Student: The target is a GNAT family acetyltransferase from Cyanophyceae.

Target sequence: MAEQGIPLPVGYRWRIGSAWDRPWVRRGLQATLQESFPEQSNWDHLEETLDRLFDPPRTPCWWILKEETAEPVGCVWAGISTDQATHRRVAYIFLLWVDPAHRRQGLGRALMQQVERWGSQQQLAAITLQVYHHNQAALHFYQQAHFAVQGYWLYKPLSPAPIDAHVEEHEYKGHEVL

Starting binder: MTKEEIRKEYKKLLSNEENLKKFQKFLKKKGYVLSSFPDLTAFIEKKGMTSEEFDKFMEKEFAAFLKEEEKK

Predicted complex (target, then binder):
């Protein structure tokens, strides 16, 4: 029986993700990070990230598809961690991605609501995530979704390169390792 | 092969496009067109599988693929 999930706009439908979706989760992850780091071209380290972290159904993911083509246009991938400060079980969002061509139609909100529903079913205390400081569009989205700043992750480069080579590659960590 | 061993070999497959195409060709010979996201979705929905049932199906087929590759 097909389960009715969080409502979607006409022309879209849900699909629950599987372990074999990993290549497309990787593509969503790379696309999301690429927007924040447009100069970066090497993303091979994402395979290691997925090796460590991607394990549905334990770390579930959900897809929004375009109805007619079944093409994936949105994804949320989450897991359960423990908040160090409170020792409570919380959801952590590893990826929230919407295809740029399909934005501003409520898909990001629907993906968030799916995590909220899952988190409630798992009796989790909160939903947590990390977002890069310069990603103002994502920060605005999460503020509208009622996220509050819990704290700061600070970054201090140790080996500054010469000016012409001062671009550093960044690795997506998922941040469950706390 | 154990489930963990199959998953380890699967991860190596996913990072090697050439080998992934070989596995997709193996599946196609058995009548399964599973090379794109829409193909995977159509298969899952037509068979009425849960994600876990689909993962088990793919693990079984991948184990069979590995056996066939060993004969070469």
């Amino acid at each position: 029986m097909a389960e009715q999930g969080i409502p979607l706009p006409v022309g879209y439908r849900w699909r629950i993700g599987s372990a074999w979706d990993r290549p497309w989760v990787r593509r969503g992850l790379q696309a999301t990070l690429q927007e924040s780091f447009p100069e970066q071209s090497n993303w091979d380290h994402l395979e290691e990230t997925l090796d460590r972290l991607f394990d549905p159904p334990r770390t579930p993911c959900w897809w929004i598809l375009k109805e007619e083509t079944a093409e994936p246009v949105g994804c949320v991938w989450a897991g359960i961690s423990t908040d160090q400060a409170t020792h409570r079980r919380v959801a952590y969002i590893f990826l929230l991605w919407v295809d740029p061509a399909h934005r501003r139609q409520g898909l990001g909100r629907a993906l968030m609501q799916q995590v909220e529903r899952w988190g409630s079913q798992q009796q989790l205390a909160a939903i947590t995530l990390q977002v890069y400081h310069h990603n103002q569009a994502a920060l605005h989205f999460y503020q509208q979704a009622h996220f509050a700043v819990q704290g700061y992750w600070l970054y201090k480069p140790l080996s500054p390169a010469p000016i012409d080579a001062h671009v550093e590659e960044h690795e997506y960590k998922g941040h469950e390792v706390l | 092969m154990t489930k963990e061993e199959i998953r380890k070999e699967y991860k190596k497959l996913l990072s090697n496009e050439e080998n992934l195409k070989k596995f997709q060709k193996f599946l196609k010979k058995k009548g399964y067109v599973l090379s794109s996201f829409p193909d995977l979705t159509a298969f899952i929905e037509k068979k009425g599988m849960t994600s876990e049932e689909f993962d088990k199906f793919m693990e079984k087929e991948f184990a069979a693929f590995l056996k066939e590759e060993e004969k070469k």

Every structure and outcome here is a computer prediction, not a laboratory measurement.

Does Pro38→Ala in the binder's third helix impair binding?

Tutor: No, it is predicted to improve binding, and this variant becomes the running best. Proline rests against target Ala70 and Glu71, whereas alanine only grazes Thr69 and Ala70. With less contact, the gain may come from alanine suiting a helix better.

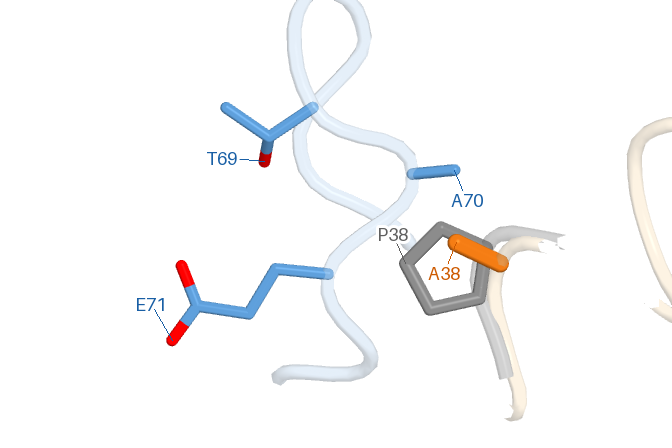
Pro38→Ala beside target Thr69, Ala70 and Glu71, with the old side chain gray, the new one orange and target residues blue. Each close-up shows one of several predicted models, with close polar atoms joined by dashes; the text follows the consensus of the predictions, so the two can differ.

Student: Would the binder bind better or worse after Ser15→Ala in helix 1?

Tutor: Better, by prediction, so it is kept. Serine brushes target Arg22 and Glu47, while alanine has no lasting contact. Binder Arg7 regains a salt bridge to target Asp55 that the previous substitution cost it. Alanine may again steady the helix.

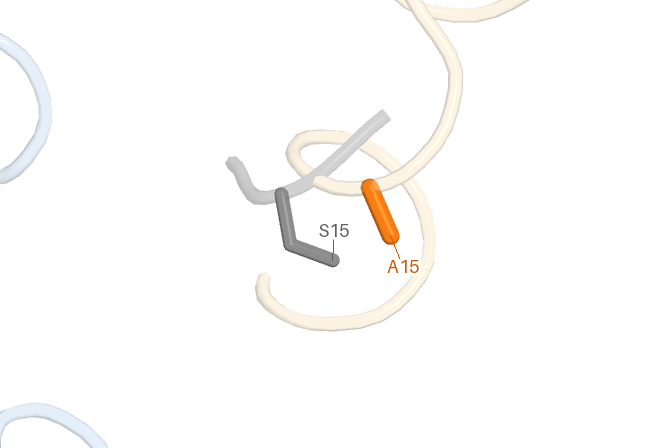
Ser15→Ala, with the old binder overlaid on the new pose and no target residue near enough to draw.

Student: Does the Asp55→Glu variant, in the binder's helix 4, lose affinity?

Tutor: Yes, predicted affinity drops. Aspartate hydrogen-bonds to target Ser18 and the backbone of Ala19. Glutamate keeps only the backbone bond, so its extra carbon probably spoils the geometry.

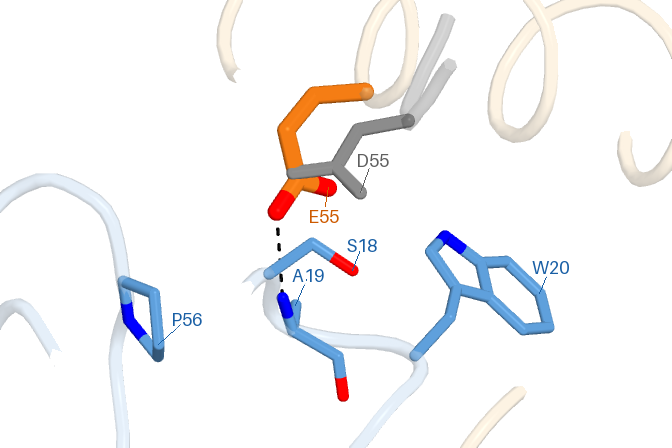
Asp55→Glu with target Ser18, Ala19, Trp20 and Pro56.

Student: Does Phe54→Ile, next door, impair binding?

Tutor: Yes, modelled binding is impaired. Phenylalanine lies against target Ser18 and Trp20, but isoleucine reaches only Ser18, and binder Asp55 loses its hydrogen bond to that serine. Binder Leu14 and Leu20 pick up Trp20, apparently without making up for the ring.

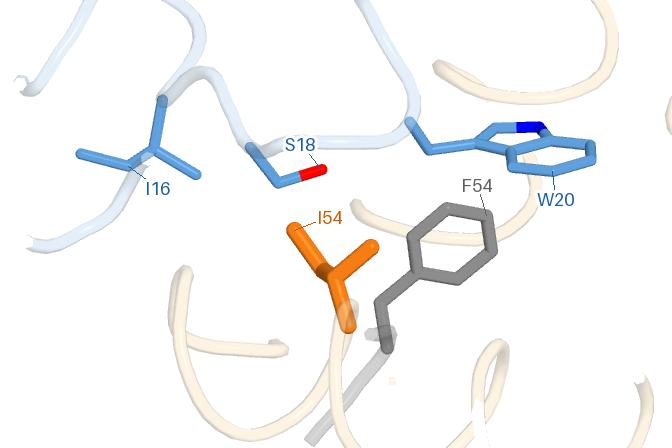
Phe54→Ile with target Ile16, Ser18 and Trp20.

Student: Better or worse after Glu45→Phe in helix 3?

Tutor: Neither; predicted binding is similar, and the running best stands. A salt bridge to target Arg13 gives way to packing against Arg13, Arg15 and Leu65, seemingly an even trade.

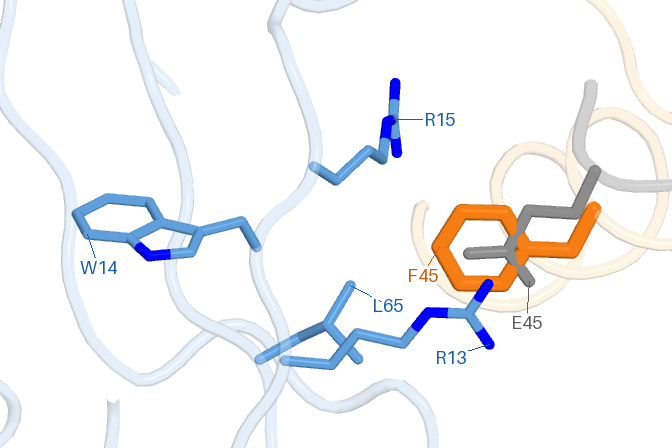
Glu45→Phe with target Arg13, Trp14, Arg15 and Leu65.

Student: Does the Phe37→Tyr variant, also in helix 3, lose affinity?

Tutor: Yes, the predicted loss is large. Phenylalanine nestles among target Arg15, Trp24, Trp63, Leu65 and Pro72. With tyrosine, the binder cannot be placed reliably. This largely nonpolar pocket may have no room for a hydroxyl.

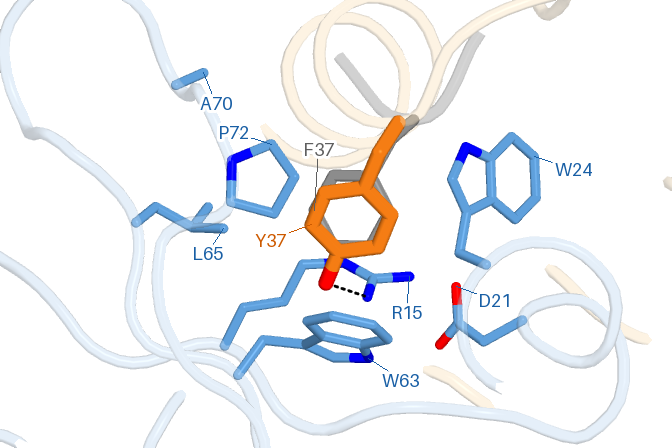
Phe37→Tyr with target Arg15, Asp21, Trp24, Trp63, Leu65, Ala70 and Pro72.

Student: And does Phe37→Ala impair binding?

Tutor: Yes, severely, in the prediction. Of those five target residues, alanine touches only Trp24 and Pro72. Taken with tyrosine, this suggests a pocket that needs filling, and filling closely.

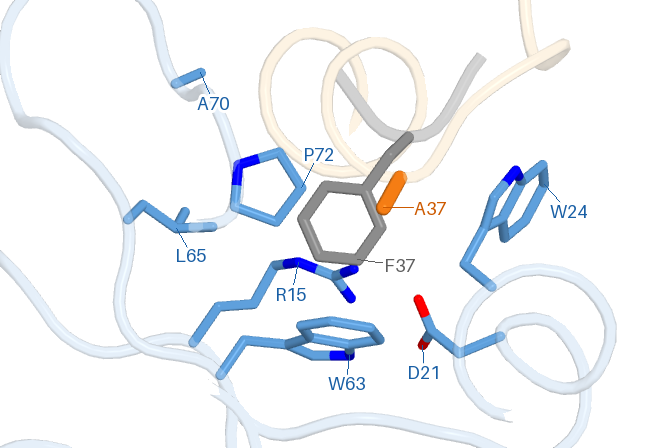
Phe37→Ala with target Arg15, Asp21, Trp24, Trp63, Leu65, Ala70 and Pro72.

Student: Would binding be better or worse after Tyr10→Phe in helix 1?

Tutor: Worse, the prediction says. Both rings lean on target Trp20, and phenylalanine adds Ala19, though binder Leu40 loses touch with Trp20. The hydroxyl seems useful, but these contacts don't show why.

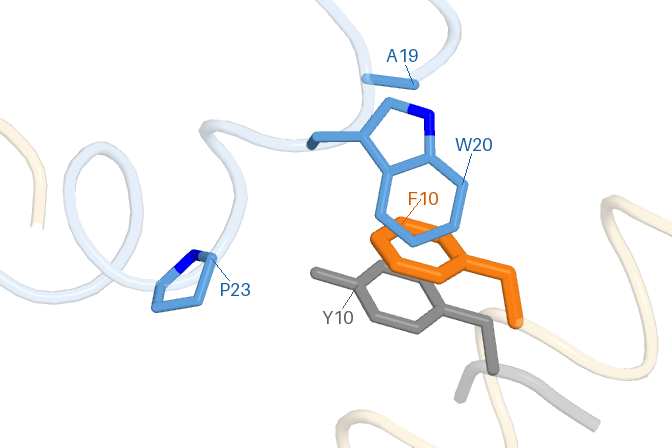
Tyr10→Phe with target Ala19, Trp20 and Pro23.

Student: Does the Ile44→Met variant, in helix 3, lose affinity?

Tutor: No, it gains predicted affinity and becomes the running best. Isoleucine hardly reaches target Arg15, while methionine settles against it. A longer, flexible side chain plausibly suits the arginine's nonpolar stem.

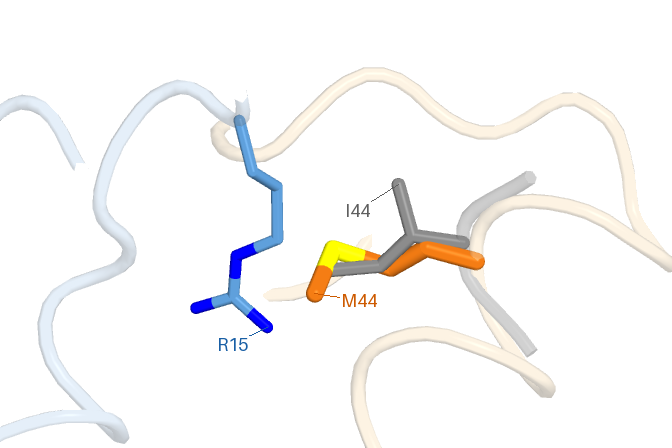
Ile44→Met with target Arg15.

Student: Do Arg7→Glu in helix 1, with Ser51→Asp and Met58→Ser in helix 4, impair binding?

Tutor: Yes, predicted binding is far worse, and no trustworthy pose emerges. In the running best, Arg7 pairs with target Asp55, Ser51 hydrogen-bonds to the Gly17 backbone and touches Ser18, and Met58 covers Trp20. Charge reversal, crowding or lost nonpolar contact could each hurt; this variant cannot separate them.

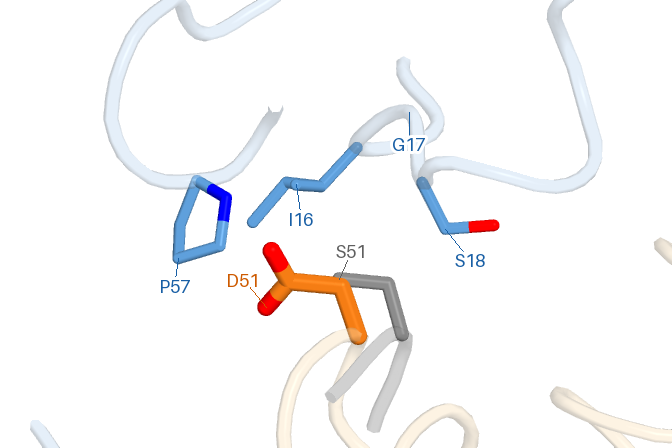
Ser51→Asp with target Ile16, Gly17, Ser18 and Pro57.

Student: Better or worse after Lys11→Glu and Leu14→Asn in helix 1, plus Met44→Val?

Tutor: Much worse, as modelled. Lys11 rests against target Asp51; glutamate gains a salt bridge to Arg22 but puts negative charge beside that aspartate. Asn14 only skims Arg22, where leucine packs, and Val44 loses Arg15. Repulsion and thinner packing are plausible causes, though no single substitution can be blamed.

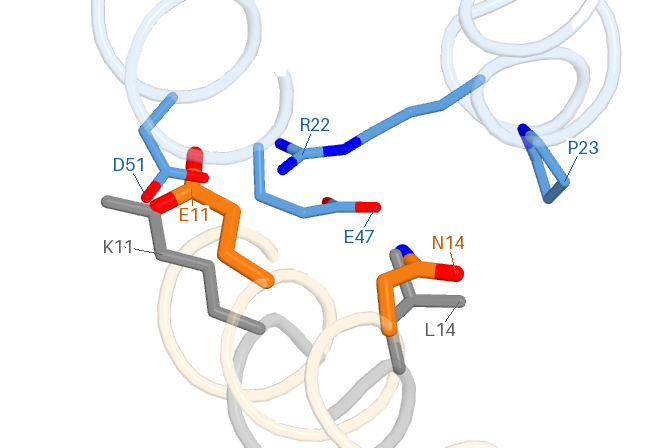
Lys11→Glu and Leu14→Asn with target Arg22, Pro23, Glu47 and Asp51.

Student: Is affinity lost with Lys25→Glu in helix 2, Glu59→Ile in helix 4 and Glu70→Gly in the tail?

Tutor: No, computed affinity rises, and all three are carried forward. None of the new residues holds a contact with the target, and of the old ones only Glu59 grazes Trp20. Elsewhere, binder Tyr10 switches from packing to hydrogen-bonding with Trp20, and Leu14 gains Ala19 and Trp20, while the Arg7 salt bridge and the Lys11 contact disappear. The effect looks indirect and cannot be assigned to one substitution.

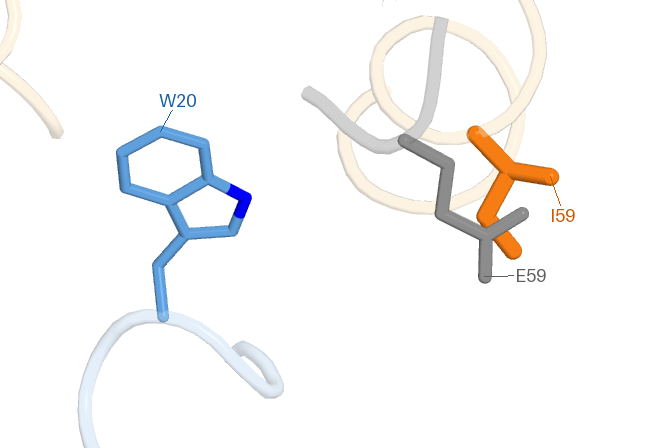
Glu59→Ile with target Trp20.

Student: Does Ala15→Asn in helix 1 impair binding?

Tutor: Yes, it is predicted to. Alanine now just brushes target Arg22 and Asp51, and asparagine hydrogen-bonds to both, so the contacts don't explain the loss. Since alanine also beats serine here, helix stability may matter more than polar contacts.

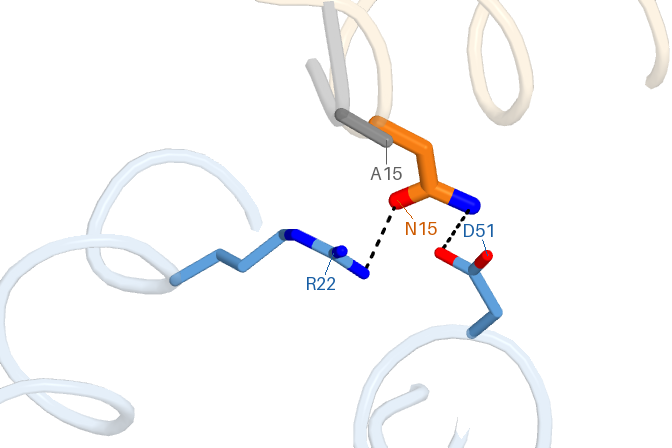
Ala15→Asn with target Arg22 and Asp51.

Student: Better or worse after Leu13→Tyr, in the same helix?

Tutor: Neither; expected binding is about the same, and leucine stays. Neither side chain keeps contact with the target, which probably explains the tolerance.

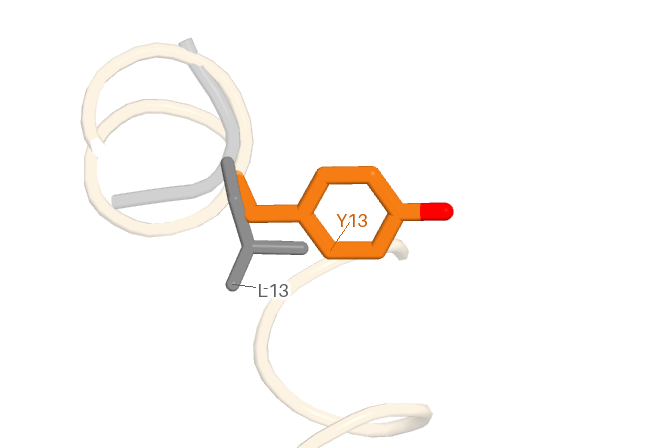
Leu13→Tyr, with no target residue close enough to show.

Student: Does a variant combining Lys11→Tyr, Phe37→Val and Leu40→Trp lose affinity?

Tutor: Yes, a great deal of predicted affinity. Tyr11 reaches target Arg22, where lysine has no steady partner. But Val37 gives up Trp63 and Leu65, and Trp40 touches only Trp20, whereas leucine also meets Trp24. An underfilled pocket would fit the Phe37→Ala result, although the other two substitutions may contribute.

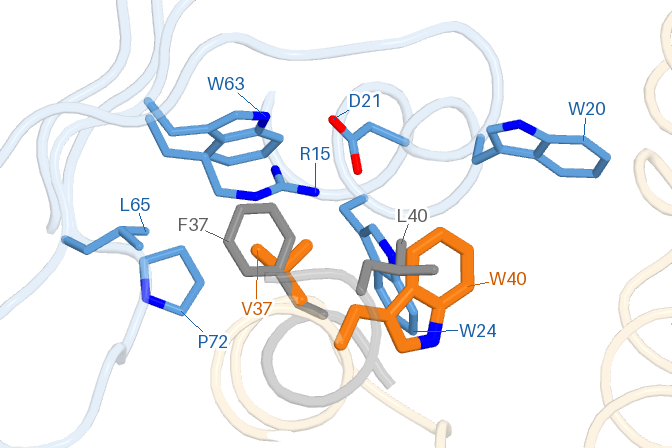
Phe37→Val and Leu40→Trp with target Arg15, Trp20, Asp21, Trp24, Trp63, Leu65 and Pro72.

Student: Does Tyr10→Glu impair binding?

Tutor: Yes, in the prediction, so tyrosine stays. Glutamate still hydrogen-bonds to target Trp20 and packs against it, but binder Leu20 and Gln24 lose that tryptophan. Since phenylalanine also falls short, the position may need both a ring and a polar tip.

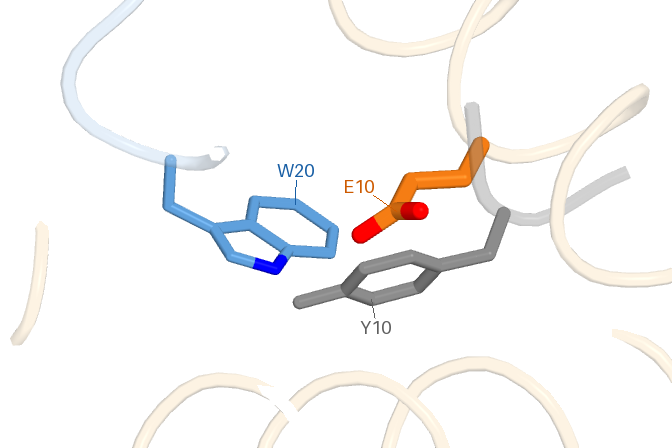
Tyr10→Glu with target Trp20.

Student: Which design is best overall?

Tutor: The one carrying Ser15→Ala, Lys25→Glu, Pro38→Ala, Ile44→Met, Glu59→Ile and Glu70→Gly. It is predicted to bind far better than the starting binder, with a confidently modelled interface.

Final binder: MTKEEIRKEYKKLLANEENLKKFQEFLKKKGYVLSSFADLTAFMEKKGMTSEEFDKFMIKEFAAFLKEEGKK

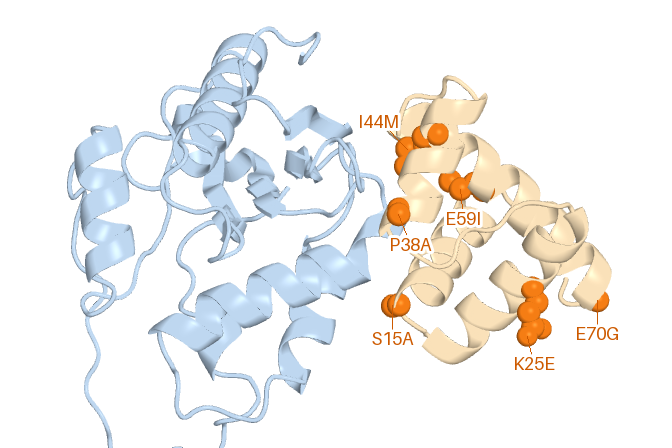
The whole final complex, with the target pale blue, the binder pale orange and side chains that differ from the start as orange spheres.

Student: What does this target want from a binder?

Tutor: The predictions favor two nonpolar anchors. Binder Phe37 fills the pocket formed by target Arg15, Trp24, Trp63, Leu65 and Pro72. Target Trp20, in turn, is wrapped by binder Leu14, Leu20, Phe23, Gln24, Leu27, Leu40, Phe54 and Met58, with a hydrogen bond from Tyr10. Of the side chains tried, phenylalanine does best at 54 and tyrosine at 10.

Around these anchors, they favor a long, flexible Met44 against target Arg15, which binder Thr41 also hydrogen-bonds. The short polar side chains of binder Ser51 and Asp55 hold the target's Gly17 to Ala19 stretch. Alanine suits binder positions 15 and 38, while 45 accepts either glutamate or phenylalanine.

They disfavor shrinking Phe37 or giving it a hydroxyl, lengthening Asp55, and trading away the rings at 10 and 54. Extra hydrogen bonds at the edge, as with Asn15, need not improve predicted binding.